The target was endoribonuclease L-PSP.

Target sequence: MTIKRYGVNEAKGSGRQALPFAKATEADGWLYVSGQTPMVEGEVIDGGIVPQAHQAISNMISIVEAAGYSVADIMRVGVWLDDPRDFWSFNKIFAQYFGDHPPARACVQSAMVVDCKVEVDCIAFRKTT

Starting minibinder: MTPETKAEFVAAVAAYFRPQLEALPLSDEERARALRRILRYARDDWDDLQEVPEEVGLSIEEWLERSREFGERSGERYVRRLAR

A model of the two together, with the target as the first chain:
């Protein structure tokens, strides 16, 4: 039984140092995806919660799909919001991706390590045969 | 009065943080940095309210009321963070 790791040793941000975590890990049909911020090519995109939520969720789903899982396989999402004023806007955007298959979710107010409005992570599961 | 322009909206939001901008022991540079970020985020929020109001899910009036409450409850923490 071996843990598969995706995106190990990829540099992020201006430091150009390899980061000490994978984009995702997988074992026995369980996929754990690292926190995604609304970055494109190492930079947080401009704009408010609407473009940033779309970007962060899209980054996360990209990793899920690259690992061979679907959005419907996502069973848990963690959400960090910098500004609680954005809660309902975030929910409306979130529903565009997850309304058909709502995952378990925690959503908390917190500043992220980078200057952005939102960060998300997830756990996906599918049966292996 | 509901703002009719981006400039009016941004000024209204920034005013909710003026007590902290003036009262906190910030250097001139720190105060300017926090103000610039408050203004930038408020401009982004206005753009969302105009361009994608259905995804924002709040009216301008509701957004301003939440901003007023946020300034009262969390304004000191927010301004200190933005000043860094």

All structures were predicted, and every binding outcome was computed from those models rather than measured.

The first swap, Val52 to Ala in the binder loop after helix 2, was predicted to improve binding greatly. Both side chains rested against target Val50, so the contacts did not explain the gain, although the smaller one may have let the loop settle more easily. This variant became the parent.

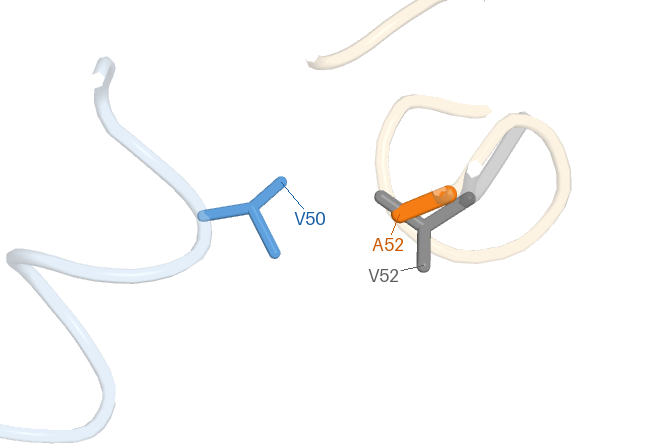
Val52 to Ala beside target Val50, with the old side chain in gray, the new one in orange and the target in blue. Here and below, any dashes link polar atoms that lie close in one sampled model; the text counts only contacts that most of the models share.

Asp45 to Tyr, in helix 2, was predicted to be highly damaging. In the parent, Asp45 lay near the like charges of target Asp83 and Asp86. Tyrosine removed that charge, but the variant could not be placed reliably on the target, suggesting that the bulky ring cost more than any relief of repulsion gained. Asp45 was retained.

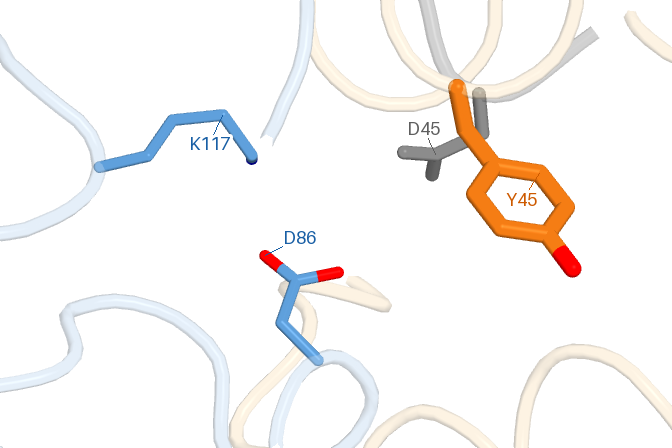
Asp45 to Tyr, superimposed on the parent's pose, with target Asp86 and Lys117.

Changing Asp48 to Asn, also in helix 2, was predicted to strengthen binding. The aspartate had touched target Gly48 and Val50 and hydrogen-bonded to the backbone of Ile49 and Val50. Asparagine, whose amide can donate a hydrogen bond, stayed against Val50 and bonded to the backbone of target Gly47 instead. Nearby, a backbone hydrogen bond to target Ser89 passed from binder Val56 to Glu55, binder Ala52 left Val50, and binder Asp45 no longer lay close to target Asp83. The new bonding or the reduced negative charge may have helped, and this variant, carrying Ala52 and Asn48, became the parent.

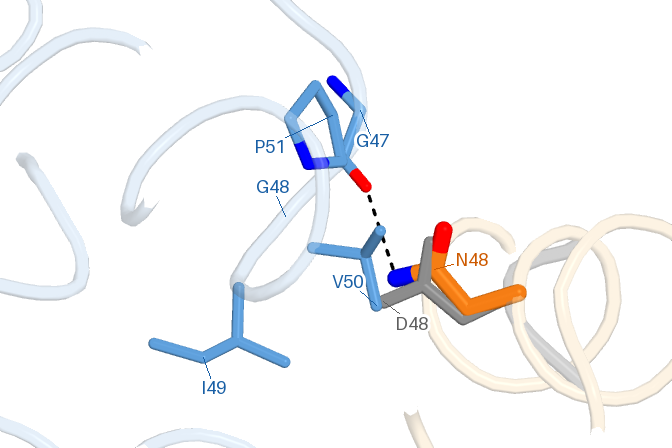
Asp48 to Asn alongside the target segment from Gly47 to Pro51.

Thr2 to Val, in the loop at the binder's N terminus, was predicted to be neutral. Neither residue made lasting contact with the target, consistent with a position outside the interface. The swap was not carried forward.

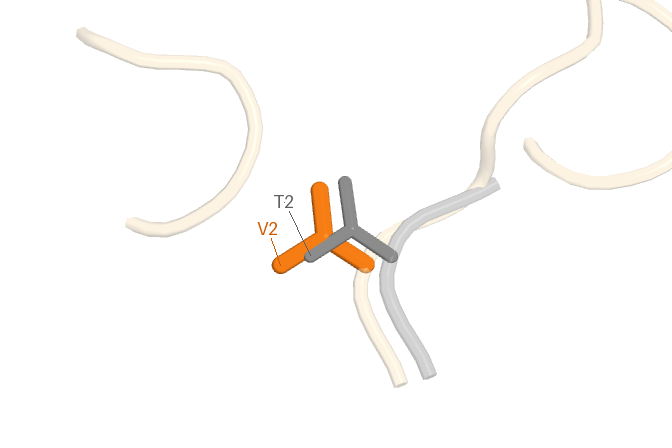
Thr2 to Val, with no target residue near enough to be drawn.

In helix 2, Asp44 to Leu was predicted to weaken binding sharply. Aspartate had lain against target Gly47 and Gly48, whereas leucine touched only Gly47. The backbone bond to target Ser89 also reverted from binder Glu55 to Val56, and binder Arg81 lost contact with target Ala111. A larger, nonpolar group may have fitted poorly against the glycine backbone and shifted the binder. The parent was kept.

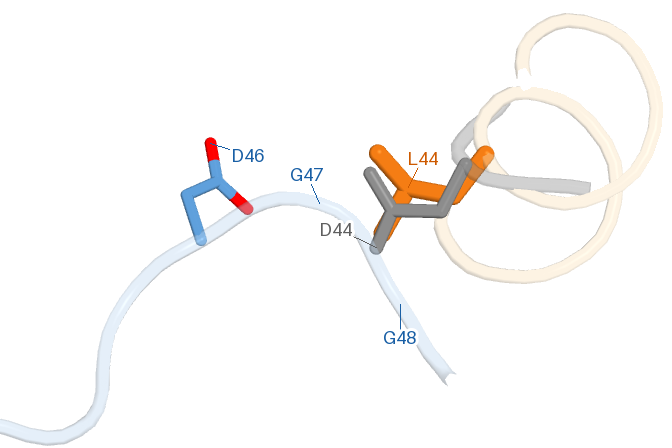
Asp44 to Leu near target Asp46, Gly47 and Gly48.

Arg81 to Gly, near the end of helix 3, was predicted to impair binding and was set aside. Arginine had formed a salt bridge with target Asp82, hydrogen-bonded to its backbone and leaned on target Ala111. Glycine kept none of these contacts, which probably accounted for the decline. Binder Phe17 newly reached target Arg85, but binder Asp45 again approached the like charge of target Asp83.

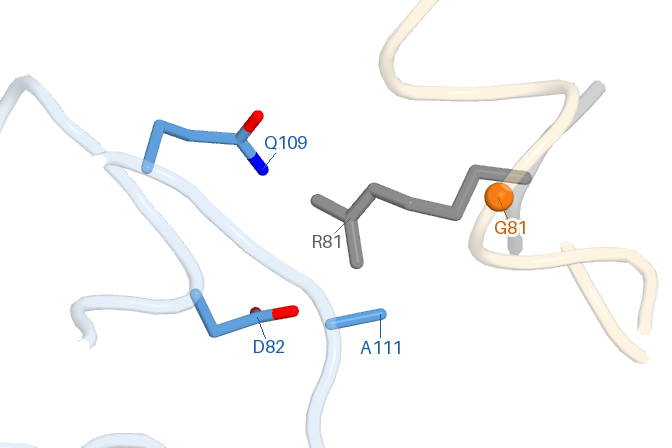
Arg81 to Gly with target Asp82, Gln109 and Ala111.

The helix 2 swap Asn48 to Gly was predicted to be strongly deleterious. It removed the side chain that had bonded to target Gly47 and touched Val50, and the model gave no dependable binding arrangement. Glycine may also have loosened the helix. Asn48 stayed.

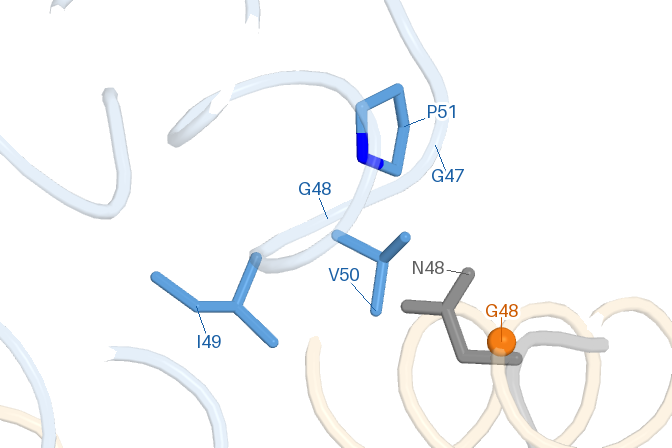
Asn48 to Gly, overlaid on the parent's pose, with target residues Gly47 through Pro51.

A variant with Phe70 to Asn, in helix 3, was predicted to impair binding severely. The phenyl ring had lain against target Pro84 and Arg85, while asparagine only grazed Arg85. A proline ring and the long arm of an arginine offer good surfaces for an aromatic group, and a short polar amide probably could not cover them. The variant was dropped.

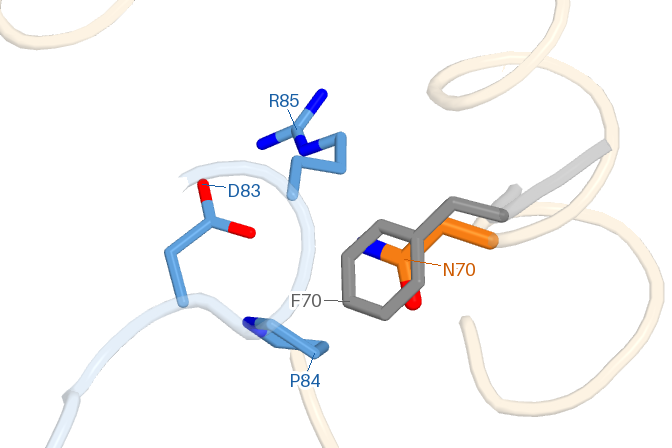
Phe70 to Asn opposite target Asp83, Pro84 and Arg85.

Asn48 to Val was predicted to be very damaging, and the parent was unchanged. The complex was too uncertain for new contacts to be assigned. Although valine might seem a natural partner for target Val50, its side chain cannot hydrogen-bond to target Gly47, and its branching close to the backbone may have suited helix 2 poorly.

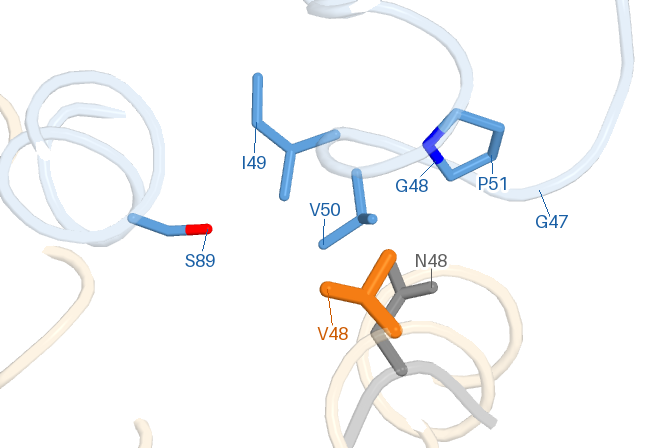
Asn48 to Val, placed on the parent's pose, with target Gly47 through Pro51 and Ser89.

In the loop between helices 2 and 3, Glu55 to Pro was predicted to weaken binding greatly. Glutamate had nestled against target Val50, His54 and Ile93, hydrogen-bonding to His54 and Gln96 and, through its own backbone, to Ser89. The variant had no well-defined pose and was discarded. Proline lacks both the reach and the polar tip of glutamate, and it may also have distorted the loop.

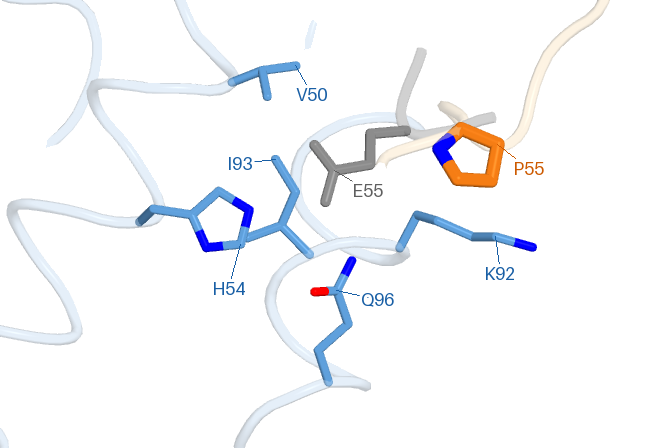
Glu55 to Pro among target Val50, His54, Lys92, Ile93 and Gln96.

Swapping Glu55 to Gln was predicted to be deleterious, though less so than proline. Glutamine preserved the packing with target Val50, His54 and Ile93 and the hydrogen bond to His54, but lost the bonds to Gln96 and Ser89. New hydrogen bonds from the backbone of binder Val56 to target Ser89, and from binder Tyr78 to target Arg85, apparently did not compensate. The site seemed to favor the carboxylate as well as the side chain's length, and Glu55 was kept.

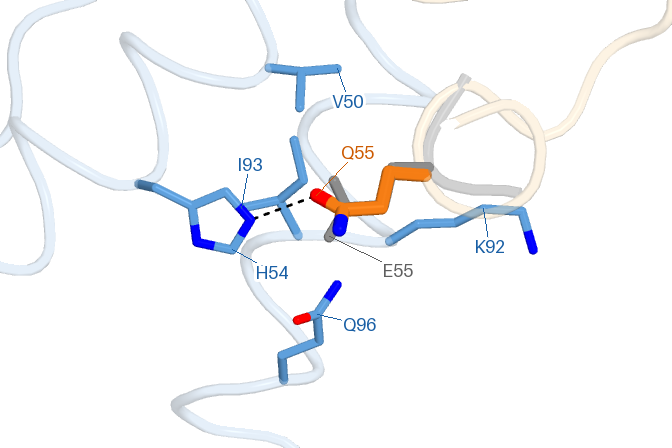
Glu55 to Gln with target Val50, His54, Lys92, Ile93 and Gln96.

Arg66 to His, in helix 3, was predicted to impair binding markedly and was not adopted. Arginine had only brushed target Arg85 and Trp88, and histidine made no persistent contact. Binder Arg81 also came away from target Ala111. These small changes did not readily explain so large an effect.

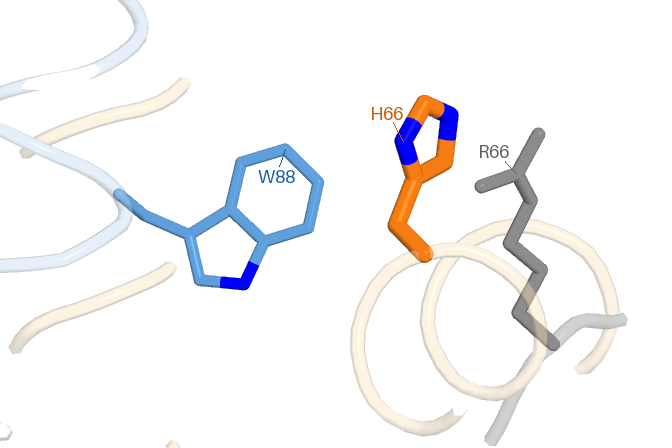
Arg66 to His near target Trp88, with the parent superimposed on the variant's pose.

Changing Asn48 to Ser was predicted to weaken binding substantially. Serine made only glancing contact with target Val50 and no bond to Gly47, and the backbone bond from binder Glu55 to target Ser89 was lost too. Together with the glycine and valine variants, this suggested that the position needed both polarity and the reach shared by aspartate and asparagine. The parent was retained.

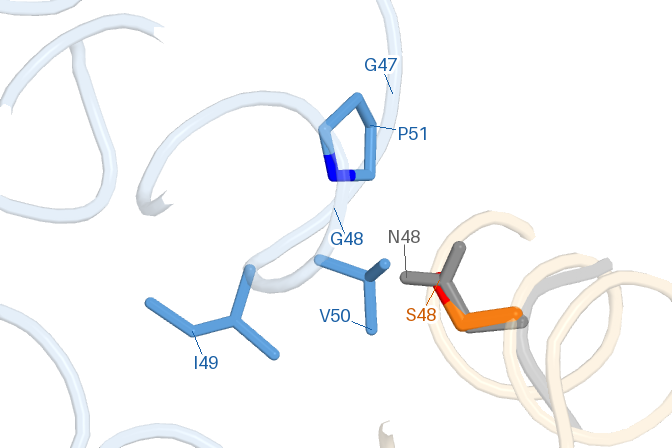
Asn48 to Ser next to target Gly47, Gly48, Ile49, Val50 and Pro51.

The loop swap Glu55 to Gly was predicted to be highly deleterious. Glycine merely skimmed target Val50, Ser89, Lys92 and Ile93, without the hydrogen bonds or close packing of glutamate. The milder effect of glutamine suggested that filling this site mattered in addition to charge, although extra loop flexibility may have contributed. The swap was rejected.

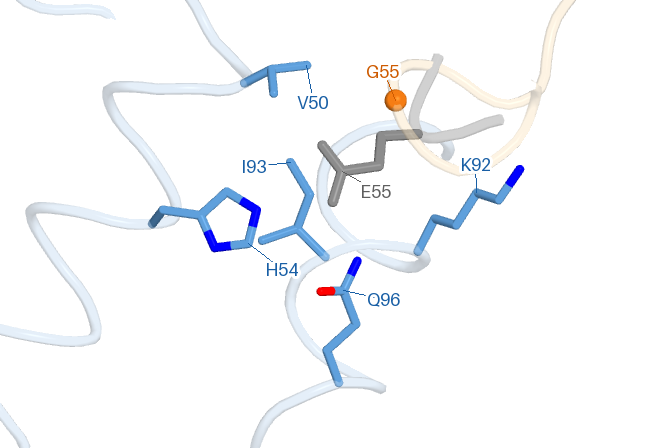
Glu55 to Gly facing target Val50, His54, Lys92, Ile93 and Gln96.

In helix 3, Tyr78 to Ala was predicted to be severely damaging. Tyrosine had made only marginal contact with target Asp83 and Arg85, and alanine had no steady contact, so the interface alone did not account for the size of the loss. The ring may have supported the binder's fold or neighboring side chains. Tyr78 remained in place.

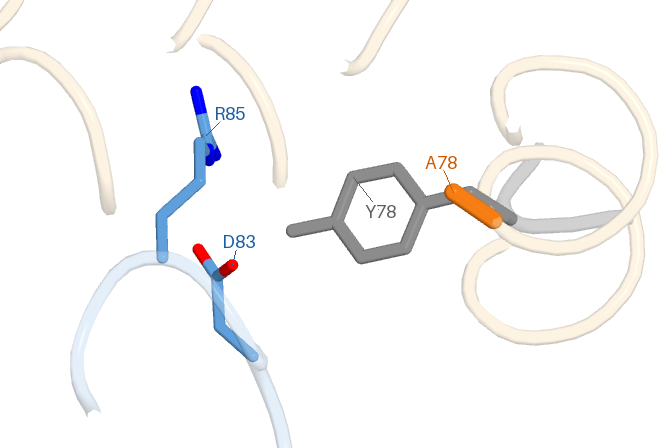
Tyr78 to Ala near target Asp83 and Arg85.

Val56 to Leu, in the loop before helix 3, was predicted to impair binding greatly. Valine had touched target Val50 and Ser89 only lightly, yet the leucine variant could not be positioned with confidence. The contacts gave no clear cause, though the longer side chain might have disturbed the loop around binder Glu55. The swap was not kept.

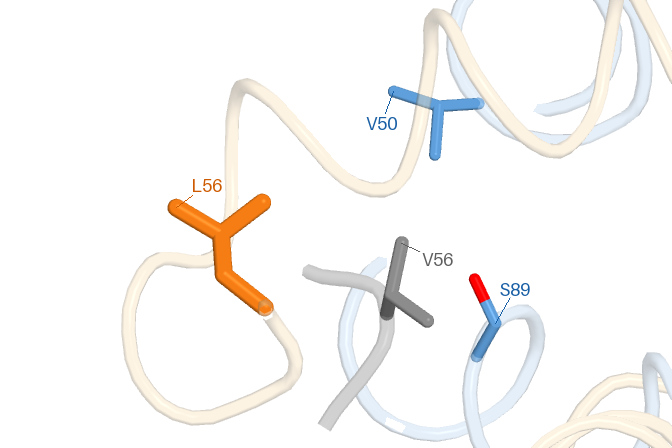
Val56 to Leu, overlaid on the parent's pose, with target Val50 and Ser89.

The best design overall carried Val52 to Ala and Asp48 to Asn. Together these swaps were predicted to improve binding greatly over the starting design, and the interface was modelled with confidence.

Final minibinder: MTPETKAEFVAAVAAYFRPQLEALPLSDEERARALRRILRYARDDWDNLQEAPEEVGLSIEEWLERSREFGERSGERYVRRLAR

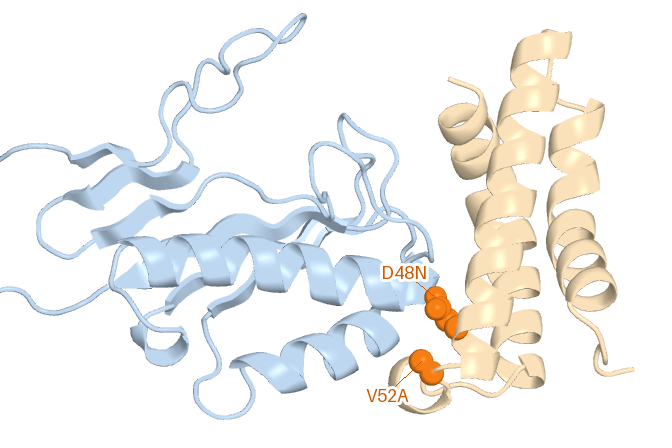
The whole final complex, with the target in pale blue, the binder in pale orange and the side chains of binder Asn48 and Ala52 as orange spheres.

Overall, the predictions favored a binder that engaged this target through helix 2, helix 3 and the loop between them. On helix 2, they preferred asparagine at position 48, bonded to the backbone of target Gly47 and resting on Val50, and aspartate over leucine at position 44, against the target's glycine pair. Binder Arg37 and Arg40 formed salt bridges with target Asp115, and binder Tyr41 hydrogen-bonded to it, although these positions were not varied. In the loop, the predictions favored a small alanine at 52, valine over leucine at 56, and a glutamate at 55 that could lie along target Val50 and Ile93 while bonding to His54 and Gln96.

On helix 3, the models favored an aromatic ring at position 70 against target Pro84 and Arg85, and a long, positively charged side chain at 81 paired with target Asp82. Binder Trp63 and Ser67 also contacted target Arg85 but went untested. The predictions argued against shortening the side chains at binder positions 48, 55, 70 and 81, neutralizing Glu55, or placing bulky residues at 44 and 45. They also favored keeping binder Arg66 and Tyr78, despite how lightly these touched the target.